A histidine, the only one among the residues that make up the site, sits at one end of a surface formed by a helix and an exposed strand. That surface belongs to the target, the hydrogenase maturation factor HypA from Cyanophyceae, and the binder is a 79-residue minibinder. Nothing here is measured: every structure and every effect on binding is a computed prediction.

Target: MHELSLMDAVREQALEQAALHGAGRITAITLRVGSLAGVEIEALRLAHTVVMAGTIAAGSRLEIEAVSSECLCAACEQPFAARDGCCECPRCGRISRELLRGRELQLTSLDLD

Starting binder: QEVIRDPEGPGFRVILNVNIIEMARTAKFVQRLLRKEISPSMSKEEKARIIRRIYRRLIRQGDIASAKMSLMVGRRILQ

Folding the sequences together gives this model.
């Protein structure tokens, strides 16, 4: 499951930040996740529980900021909301290949103690 | 990195904005690189020398992200 691999990387960064700041606990981890990032949020939550077990991040909150998808129609030069991962312009019917947002997968903050 | 302190306690927030996909890709690259050079039968001292050599090589190449990751992954290997 690639969500486990992603969460492994989050853990390593979180532990490094805790060490750099002399923290004894990681109490929250905040991610920004786009609807087209290719991850399942429930799988990220399961991976978080599994991956953080036995570390100073055990029992931490996983806060997820979901980001909706938005495409740009080149013909209309206007943005539109992607529905169900579909970038079909509601004005002209063309399929957009330009995504303005929705692929975010970022570690945005850590709460340390 | 920006740090926001909790005025009522010891807690604080570190503001990051790290691309997780790139971070995970770097971790996989470094894991493969270290796995090529390090075997389970090596002493801790030998493993540590290899990790430091790889770190220095990545620094010389200008690959700072992979260099930092090699130390993070390396600490796990030495445990």
């Amino acid at each position: 499951m690639h969500e486990l691999s992603l969460m492994d990387a989050v853990r390593e960064q979180a532990l490094e930040q805790a060490a750099l700041h002399g923290a004894g606990r990681i109490t929250a981890i905040t991610l920004r996740v786009g609807s087209l990032a290719g991850v399942e949020i429930e799988a990220l939550r399961l991976a978080h529980t599994v991956v953080m077990a036995g570390t100073i991040a055990a029992g931490s909150r996983l806060e997820i900021e979901a980001v909706s998808s938005e495409c740009l129609c080149a013909a209309c030069e206007q943005p539109f909301a992607a529905r169900d991962g579909c970038c079909e312009c509601p004005r002209c019917g063309r399929i957009s290949r330009e995504l303005l947002r929705g692929r975010e997968l970022q570690l945005t903050s850590l709460d340390l103690d | 990195q920006e740090v926001i302190r909790d005025p009522e306690g010891p807690g604080f927030r570190v503001i990051l904005n790290v691309n997780i996909i790139e971070m995970a890709r770097t971790a996989k690259f470094v894991q493969r690189l270290l796995r090529k050079e390090i075997s389970p039968s090596m002493s801790k001292e030998e493993k540590a020398r290899i990790i430091r050599r790889i770190y220095r090589r990545l620094i010389r190449q200008g690959d700072i992200a992979s260099a930092k990751m090699s130390l993070m992954v390396g600490r796990r290997i030495l445990q």

In the starting design, which is the first lead, the binder pairs its backbone with the target strand between Leu105 and Leu112. Binder helices face the target helix, including its acidic Glu12 and Glu16. Each round alters the current lead and is compared with it.

## Round 1: position 19

Here is the prediction for p.Asn19Phe: binding is down. Binder Asn19, on a strand, only grazes target Leu105, while the phenylalanine rests against target Gln106. An aromatic ring may gain little beside that polar side chain. New contacts from binder Gly11 and Val18 do not rescue the change, and it is dropped.

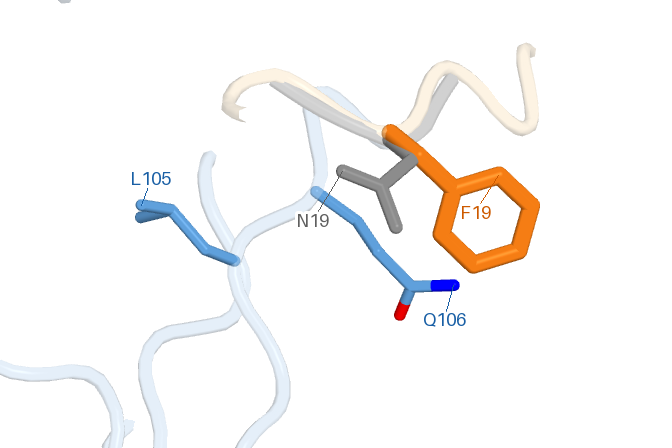
p.Asn19Phe near target Leu105 and Gln106, with the old side chain gray, the new one orange and target residues blue. The close-ups each come from a single predicted structure, whose polar contacts are dashed; only those that persist from model to model count as bonds in the text.

## Round 2: positions 10 and 19

As for p.Pro10Tyr with p.Asn19Ile, the binder is predicted to bind worse. The loop tyrosine, like the proline, hardly reaches target Asp113, and the isoleucine only skims target Leu105 and Gln106. Binder Arg76 also stops nestling against target Glu12. Position 19 may dislike hydrophobic residues, though the tyrosine could share the blame.

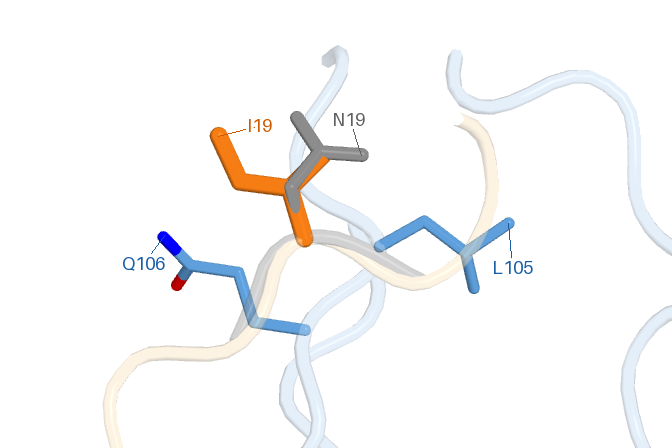
p.Asn19Ile beside target Leu105 and Gln106.

## Round 3: position 72

Honestly, the p.Met72Ile mutant looks like a wash in the prediction. From the binder's third helix, methionine lies across target Glu12, Gln13 and Glu16. The shorter isoleucine keeps the glutamates and gives up Gln13, apparently at little cost. The current lead stands.

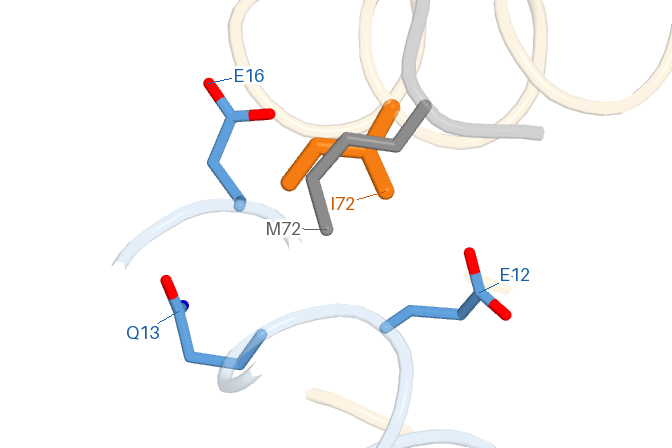
p.Met72Ile facing target Glu12, Gln13 and Glu16.

## Round 4: position 24

Predicted binding, given p.Ala24Leu, stays level. Alanine in the binder's first helix brushes target Leu6 and Ala9, whereas leucine settles against target Ser5 and Ala9. The bulk fits, but these small partners may offer little surface to bury. Alanine stays.

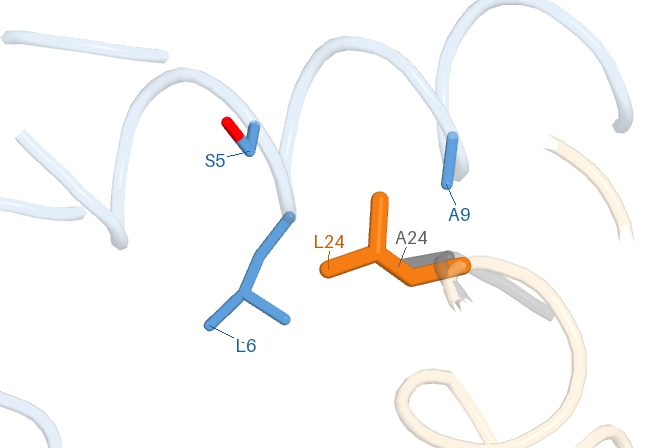
p.Ala24Leu near target Ser5, Leu6 and Ala9.

## Round 5: position 21

The entry for p.Ile21Leu reads neutral for predicted binding. Isoleucine in the binder's first helix leans on target Leu105; leucine makes only glancing contact with target His2, Leu6 and Leu105. Binder Gly11 gains a backbone hydrogen bond to target Asp113. The looser fit seems tolerated, but the change is not kept.

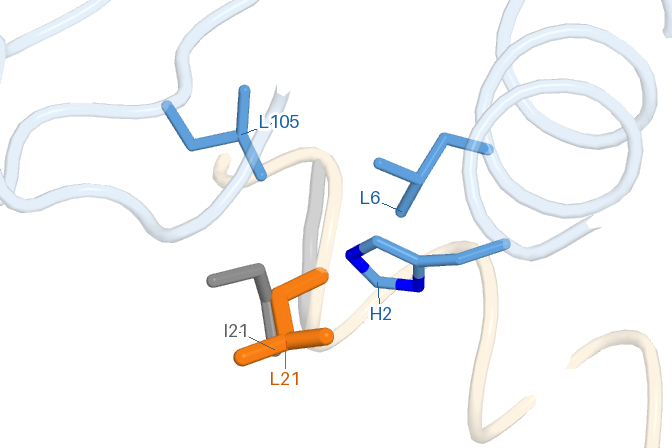
p.Ile21Leu among target His2, Leu6 and Leu105.

## Round 6: positions 28 and 72

In the presence of p.Lys28Leu and p.Met72Lys, modelled binding appears diminished. Binder position 28 goes from grazing target Ser5 to having no lasting partner. Lys72 forms a salt bridge with target Glu16 but gives up the methionine's packing, and binder Arg75 loses its own bridge to that glutamate. The lysine may simply displace an existing charge pair, although the two changes cannot be separated.

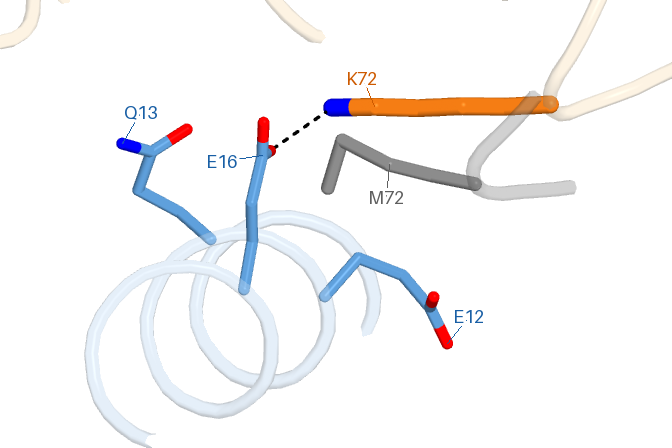
p.Met72Lys opposite target Glu12, Gln13 and Glu16.

## Round 7: position 16

The computed call for p.Leu16His is that binding is down. From a binder loop, leucine fits against target Gln17, Leu107 and Leu110. Histidine keeps the backbone bond to target Thr108 and adds a hydrogen bond to target Gln13, but loses Leu110. A polar ring is probably a poor substitute between leucines, even with binder Asn17 gaining a backbone bond to target Thr108.

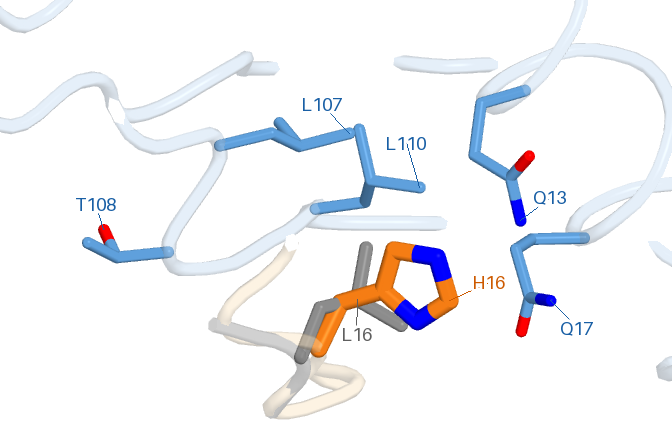
p.Leu16His among target Gln13, Gln17, Leu107, Thr108 and Leu110.

## Round 8: positions 12 and 18

With p.Phe12Met and p.Val18Lys, the binder ends up binding better in the prediction. Both sit on binder strands. Methionine preserves the phenylalanine's contacts with target His21 and Leu112, including the backbone bond to Leu112. Lysine retains the valine's backbone bond to target Leu107 and lays its long side chain against target Gln13. Binder Asn17 adds a backbone bond to target Thr108.

Fuller strand pairing may help, but that same bond accompanies a setback in round 7, and neither change is tested alone. Both go into the new lead.

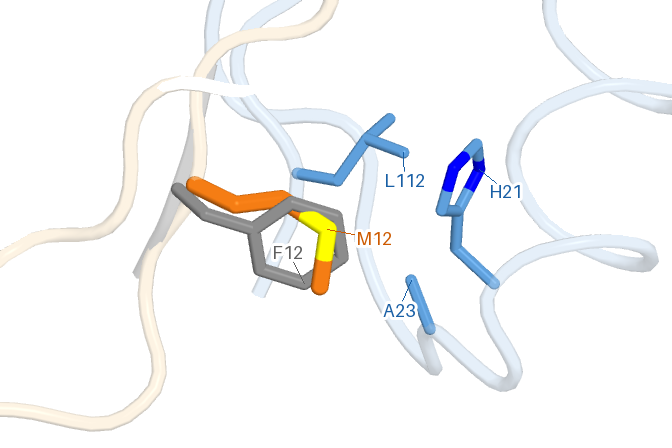
p.Phe12Met beside target His21, Ala23 and Leu112.

## Round 9: position 72

On the new lead, p.Met72Ile honestly looks like a computed draw. Binder Met72 now touches just target Glu12 and Glu16, and isoleucine does likewise, presumably against the carbon stems of their side chains. Methionine stays.

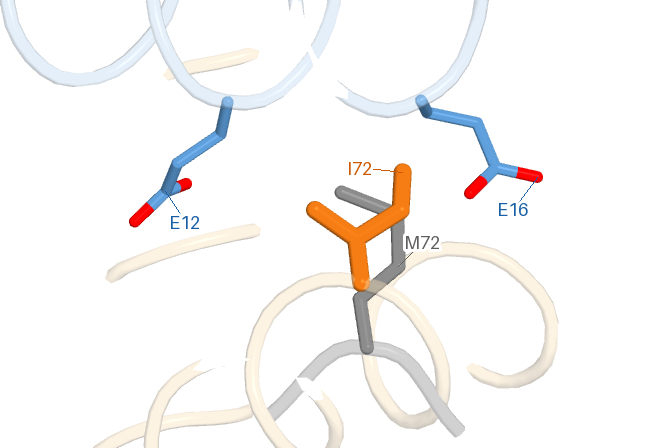
p.Met72Ile against target Glu12 and Glu16.

## Round 10: position 17

Given p.Asn17Leu, expected binding holds level. Binder Asn17 bonds through its backbone to target Leu107 and Thr108. Leucine keeps the bond to Leu107 and replaces the other with side-chain contact to Thr108. The trade seems even, and the current lead is unchanged.

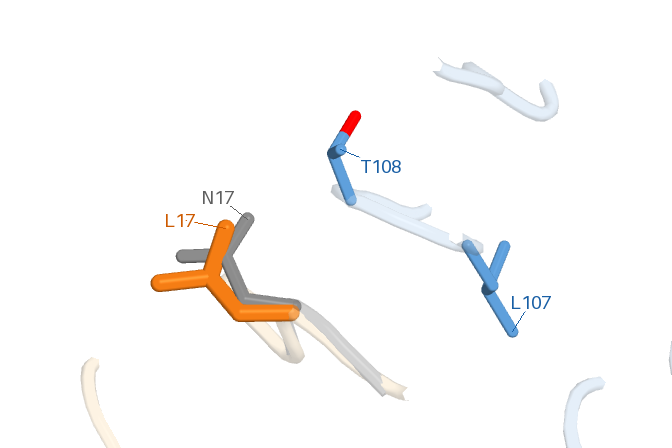
p.Asn17Leu alongside target Leu107 and Thr108.

## Round 11: position 10

For p.Pro10Met, the predicted effect on binding is neutral. The binder's loop proline just reaches target Leu112 and Asp113, and methionine finds no consistent partner. There seems little to win or lose at this fringe, so proline remains.

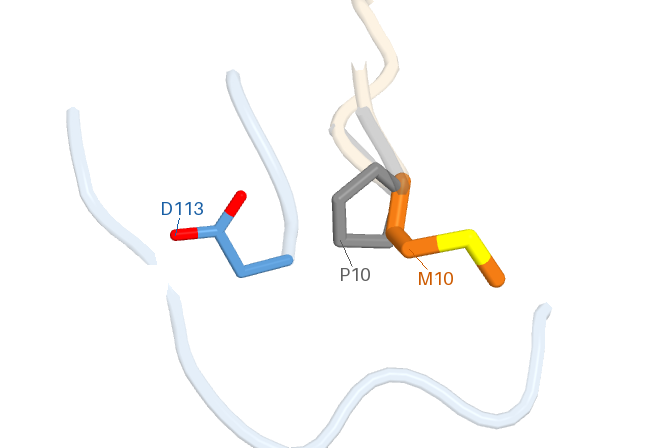
p.Pro10Met near target Asp113.

## Round 12: positions 29 and 72

With p.Phe29Glu and p.Met72Ile present, predicted binding appears unaffected. Position 29, in the binder's first helix, stays clear of the target as either residue, which may explain why the new charge matters so little. Isoleucine again matches methionine against target Glu12 and Glu16. Neither change is adopted.

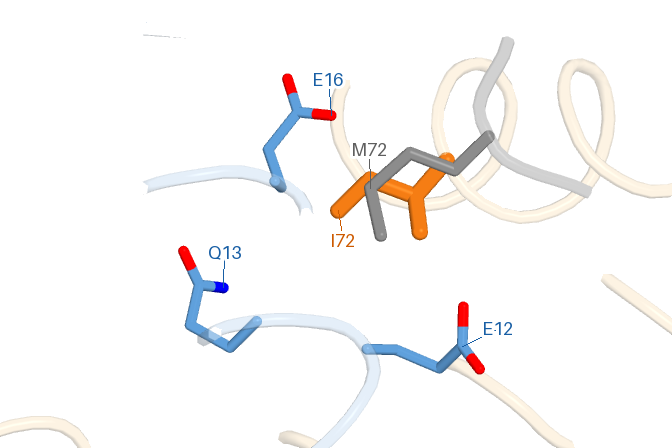
p.Met72Ile with target Glu12, Gln13 and Glu16.

## Round 13: positions 16 and 20

Here is the prediction for p.Leu16Gly with p.Ile20Trp: binding is sharply down. Glycine keeps the backbone bond to target Thr108 but loses all the leucine's packing. Ile20, in the binder's first helix, normally nests among target Leu6, Val10, Leu31, Leu105, Gln106 and Leu107, with a backbone bond to Leu105. Tryptophan instead meets target Gln13, Gln17, Leu107, Ser109 and Leu110.

The binder shifts, and its Asn17 loses its backbone bonds to the target strand. Plausibly the large ring cannot fit the isoleucine's pocket and moves toward the space vacated by binder Leu16, though either change could be damaging alone.

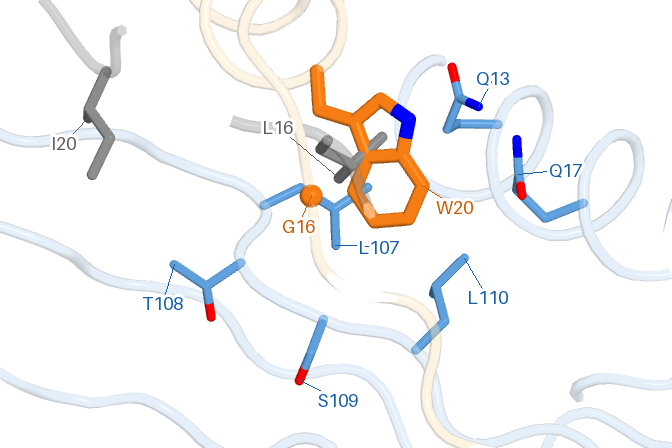
p.Ile20Trp and p.Leu16Gly near target Gln13, Gln17 and Leu107 to Leu110, with the old binder laid onto the new pose.

## Round 14: position 27

As for p.Ala27Leu, the binder is expected to bind better. Alanine in the binder's first helix has no regular contact with the target. Leucine reaches target Asp8, Ala9 and Glu12, and binder Ala24 now sits against target Leu6. The longer side chain likely fills a gap between the helices, covering the alanine and the nonpolar parts of the acids. This becomes the current lead.

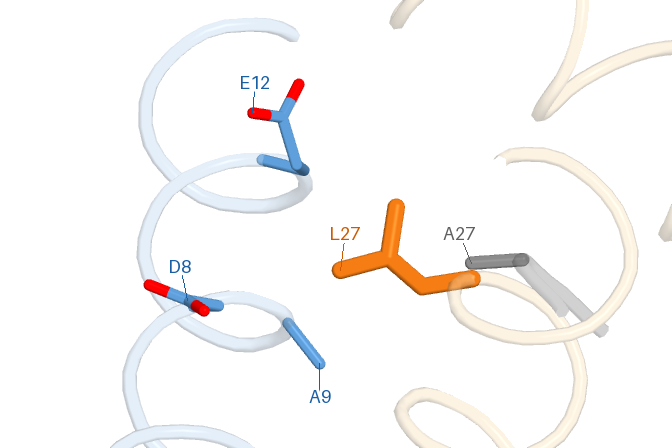
p.Ala27Leu facing target Asp8, Ala9 and Glu12.

## Round 15: position 72

Honestly, p.Met72Ile on this lead looks like another wash in the model. Binder Met72 contacts target Glu12 and Glu16, while isoleucine holds only Glu16. The Glu12 contact seems dispensable from this position, but nothing is gained and methionine stays.

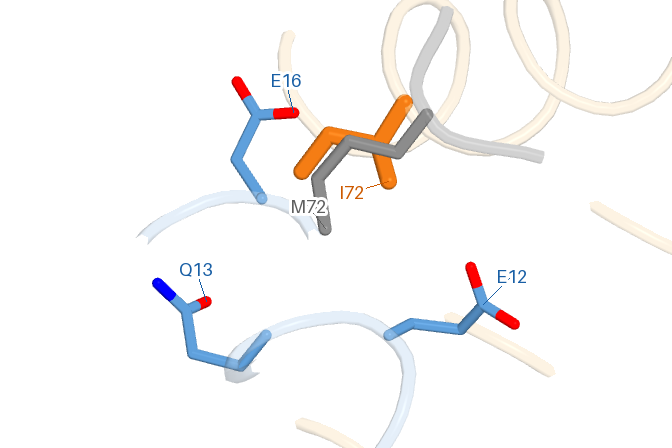
p.Met72Ile near target Glu12, Gln13 and Glu16.

## Round 16: positions 17 and 72

Computed binding, given p.Asn17His and p.Met72Ile, stays level. Histidine keeps the asparagine's backbone bonds to target Leu107 and Thr108, and isoleucine again lets go of target Glu12 while retaining Glu16. Binder position 17 appears to work mainly through its backbone. The current lead stands.

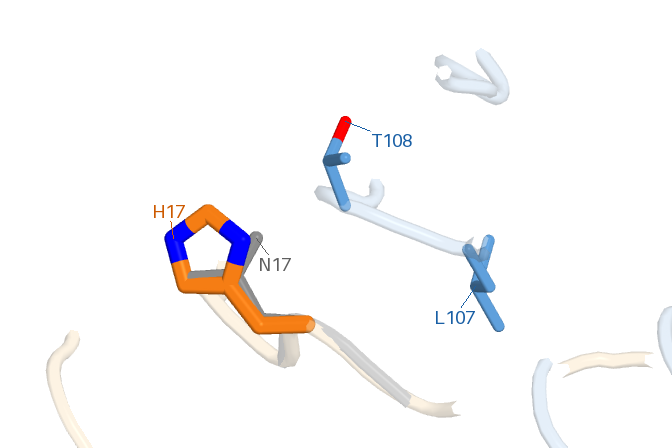
p.Asn17His alongside target Leu107 and Thr108.

## Round 17: positions 24 and 27

The entry for p.Ala24Gly with p.Leu27Asp is strongly unfavorable for predicted binding. Glycine loses the alanine's contact with target Leu6 and only brushes Ala9. Aspartate gives up the leucine's packing and just grazes target Glu12, while binder Arg75 loses its salt bridge to target Glu16. A negative charge facing target Asp8 and Glu12 is probably repelled, and glycine may loosen the binder helix; their shares are unresolved. Both are discarded.

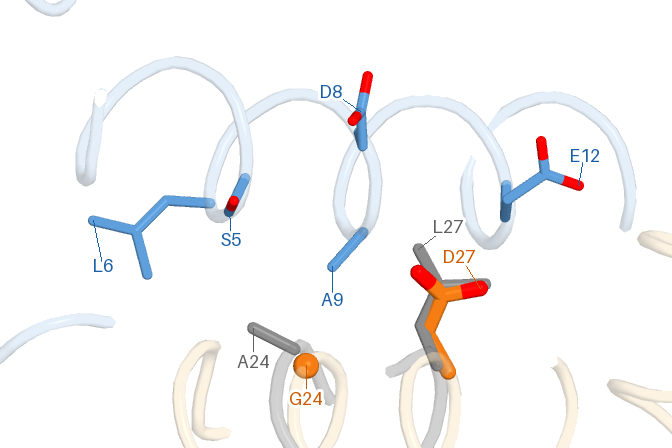
p.Leu27Asp and p.Ala24Gly opposite target Ser5, Leu6, Asp8, Ala9 and Glu12.

## The best design

The lead from round 14 is the best overall, carrying p.Phe12Met, p.Val18Lys and p.Ala27Leu. It is predicted to bind far better than the start, with a confidently modelled interface.

Final binder: QEVIRDPEGPGMRVILNKNIIEMARTLKFVQRLLRKEISPSMSKEEKARIIRRIYRRLIRQGDIASAKMSLMVGRRILQ

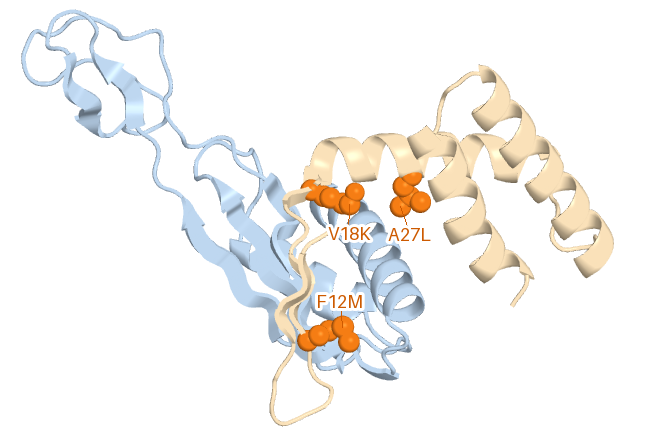
The whole final complex, with the target pale blue, the binder pale orange and side chains that differ from the start as orange spheres.

## What this target wants

The predictions favor a binder that pairs its backbone with target Leu105 to Leu112, through binder positions 12, 14, 16, 17, 18 and 20. Hydrophobic side chains accompany that pairing: binder Met12 and Val14 against target His21 and Leu112, binder Leu16 against target Leu107 and Leu110, and the compact binder Ile20 in the pocket by target Leu6, Val10 and Leu31. Binder Lys18, favored together with Met12, reaches target Gln13.

Along the target helix, they favor leucine at binder position 27, alanine or leucine at 24, and methionine or isoleucine at 72. Binder Arg75 and Arg76, never varied, supply salt bridges to target Glu16 and Glu12, as binder Arg13 does to target Asp111. Binder positions 10, 17, 21 and 29 tolerate some substitution.

The predictions argue against histidine at binder position 16 and phenylalanine at 19. On the evidence of paired changes only, they also discourage isoleucine at 19, lysine at 72, tryptophan at 20 with glycine at 16, and aspartate at 27 with glycine at 24.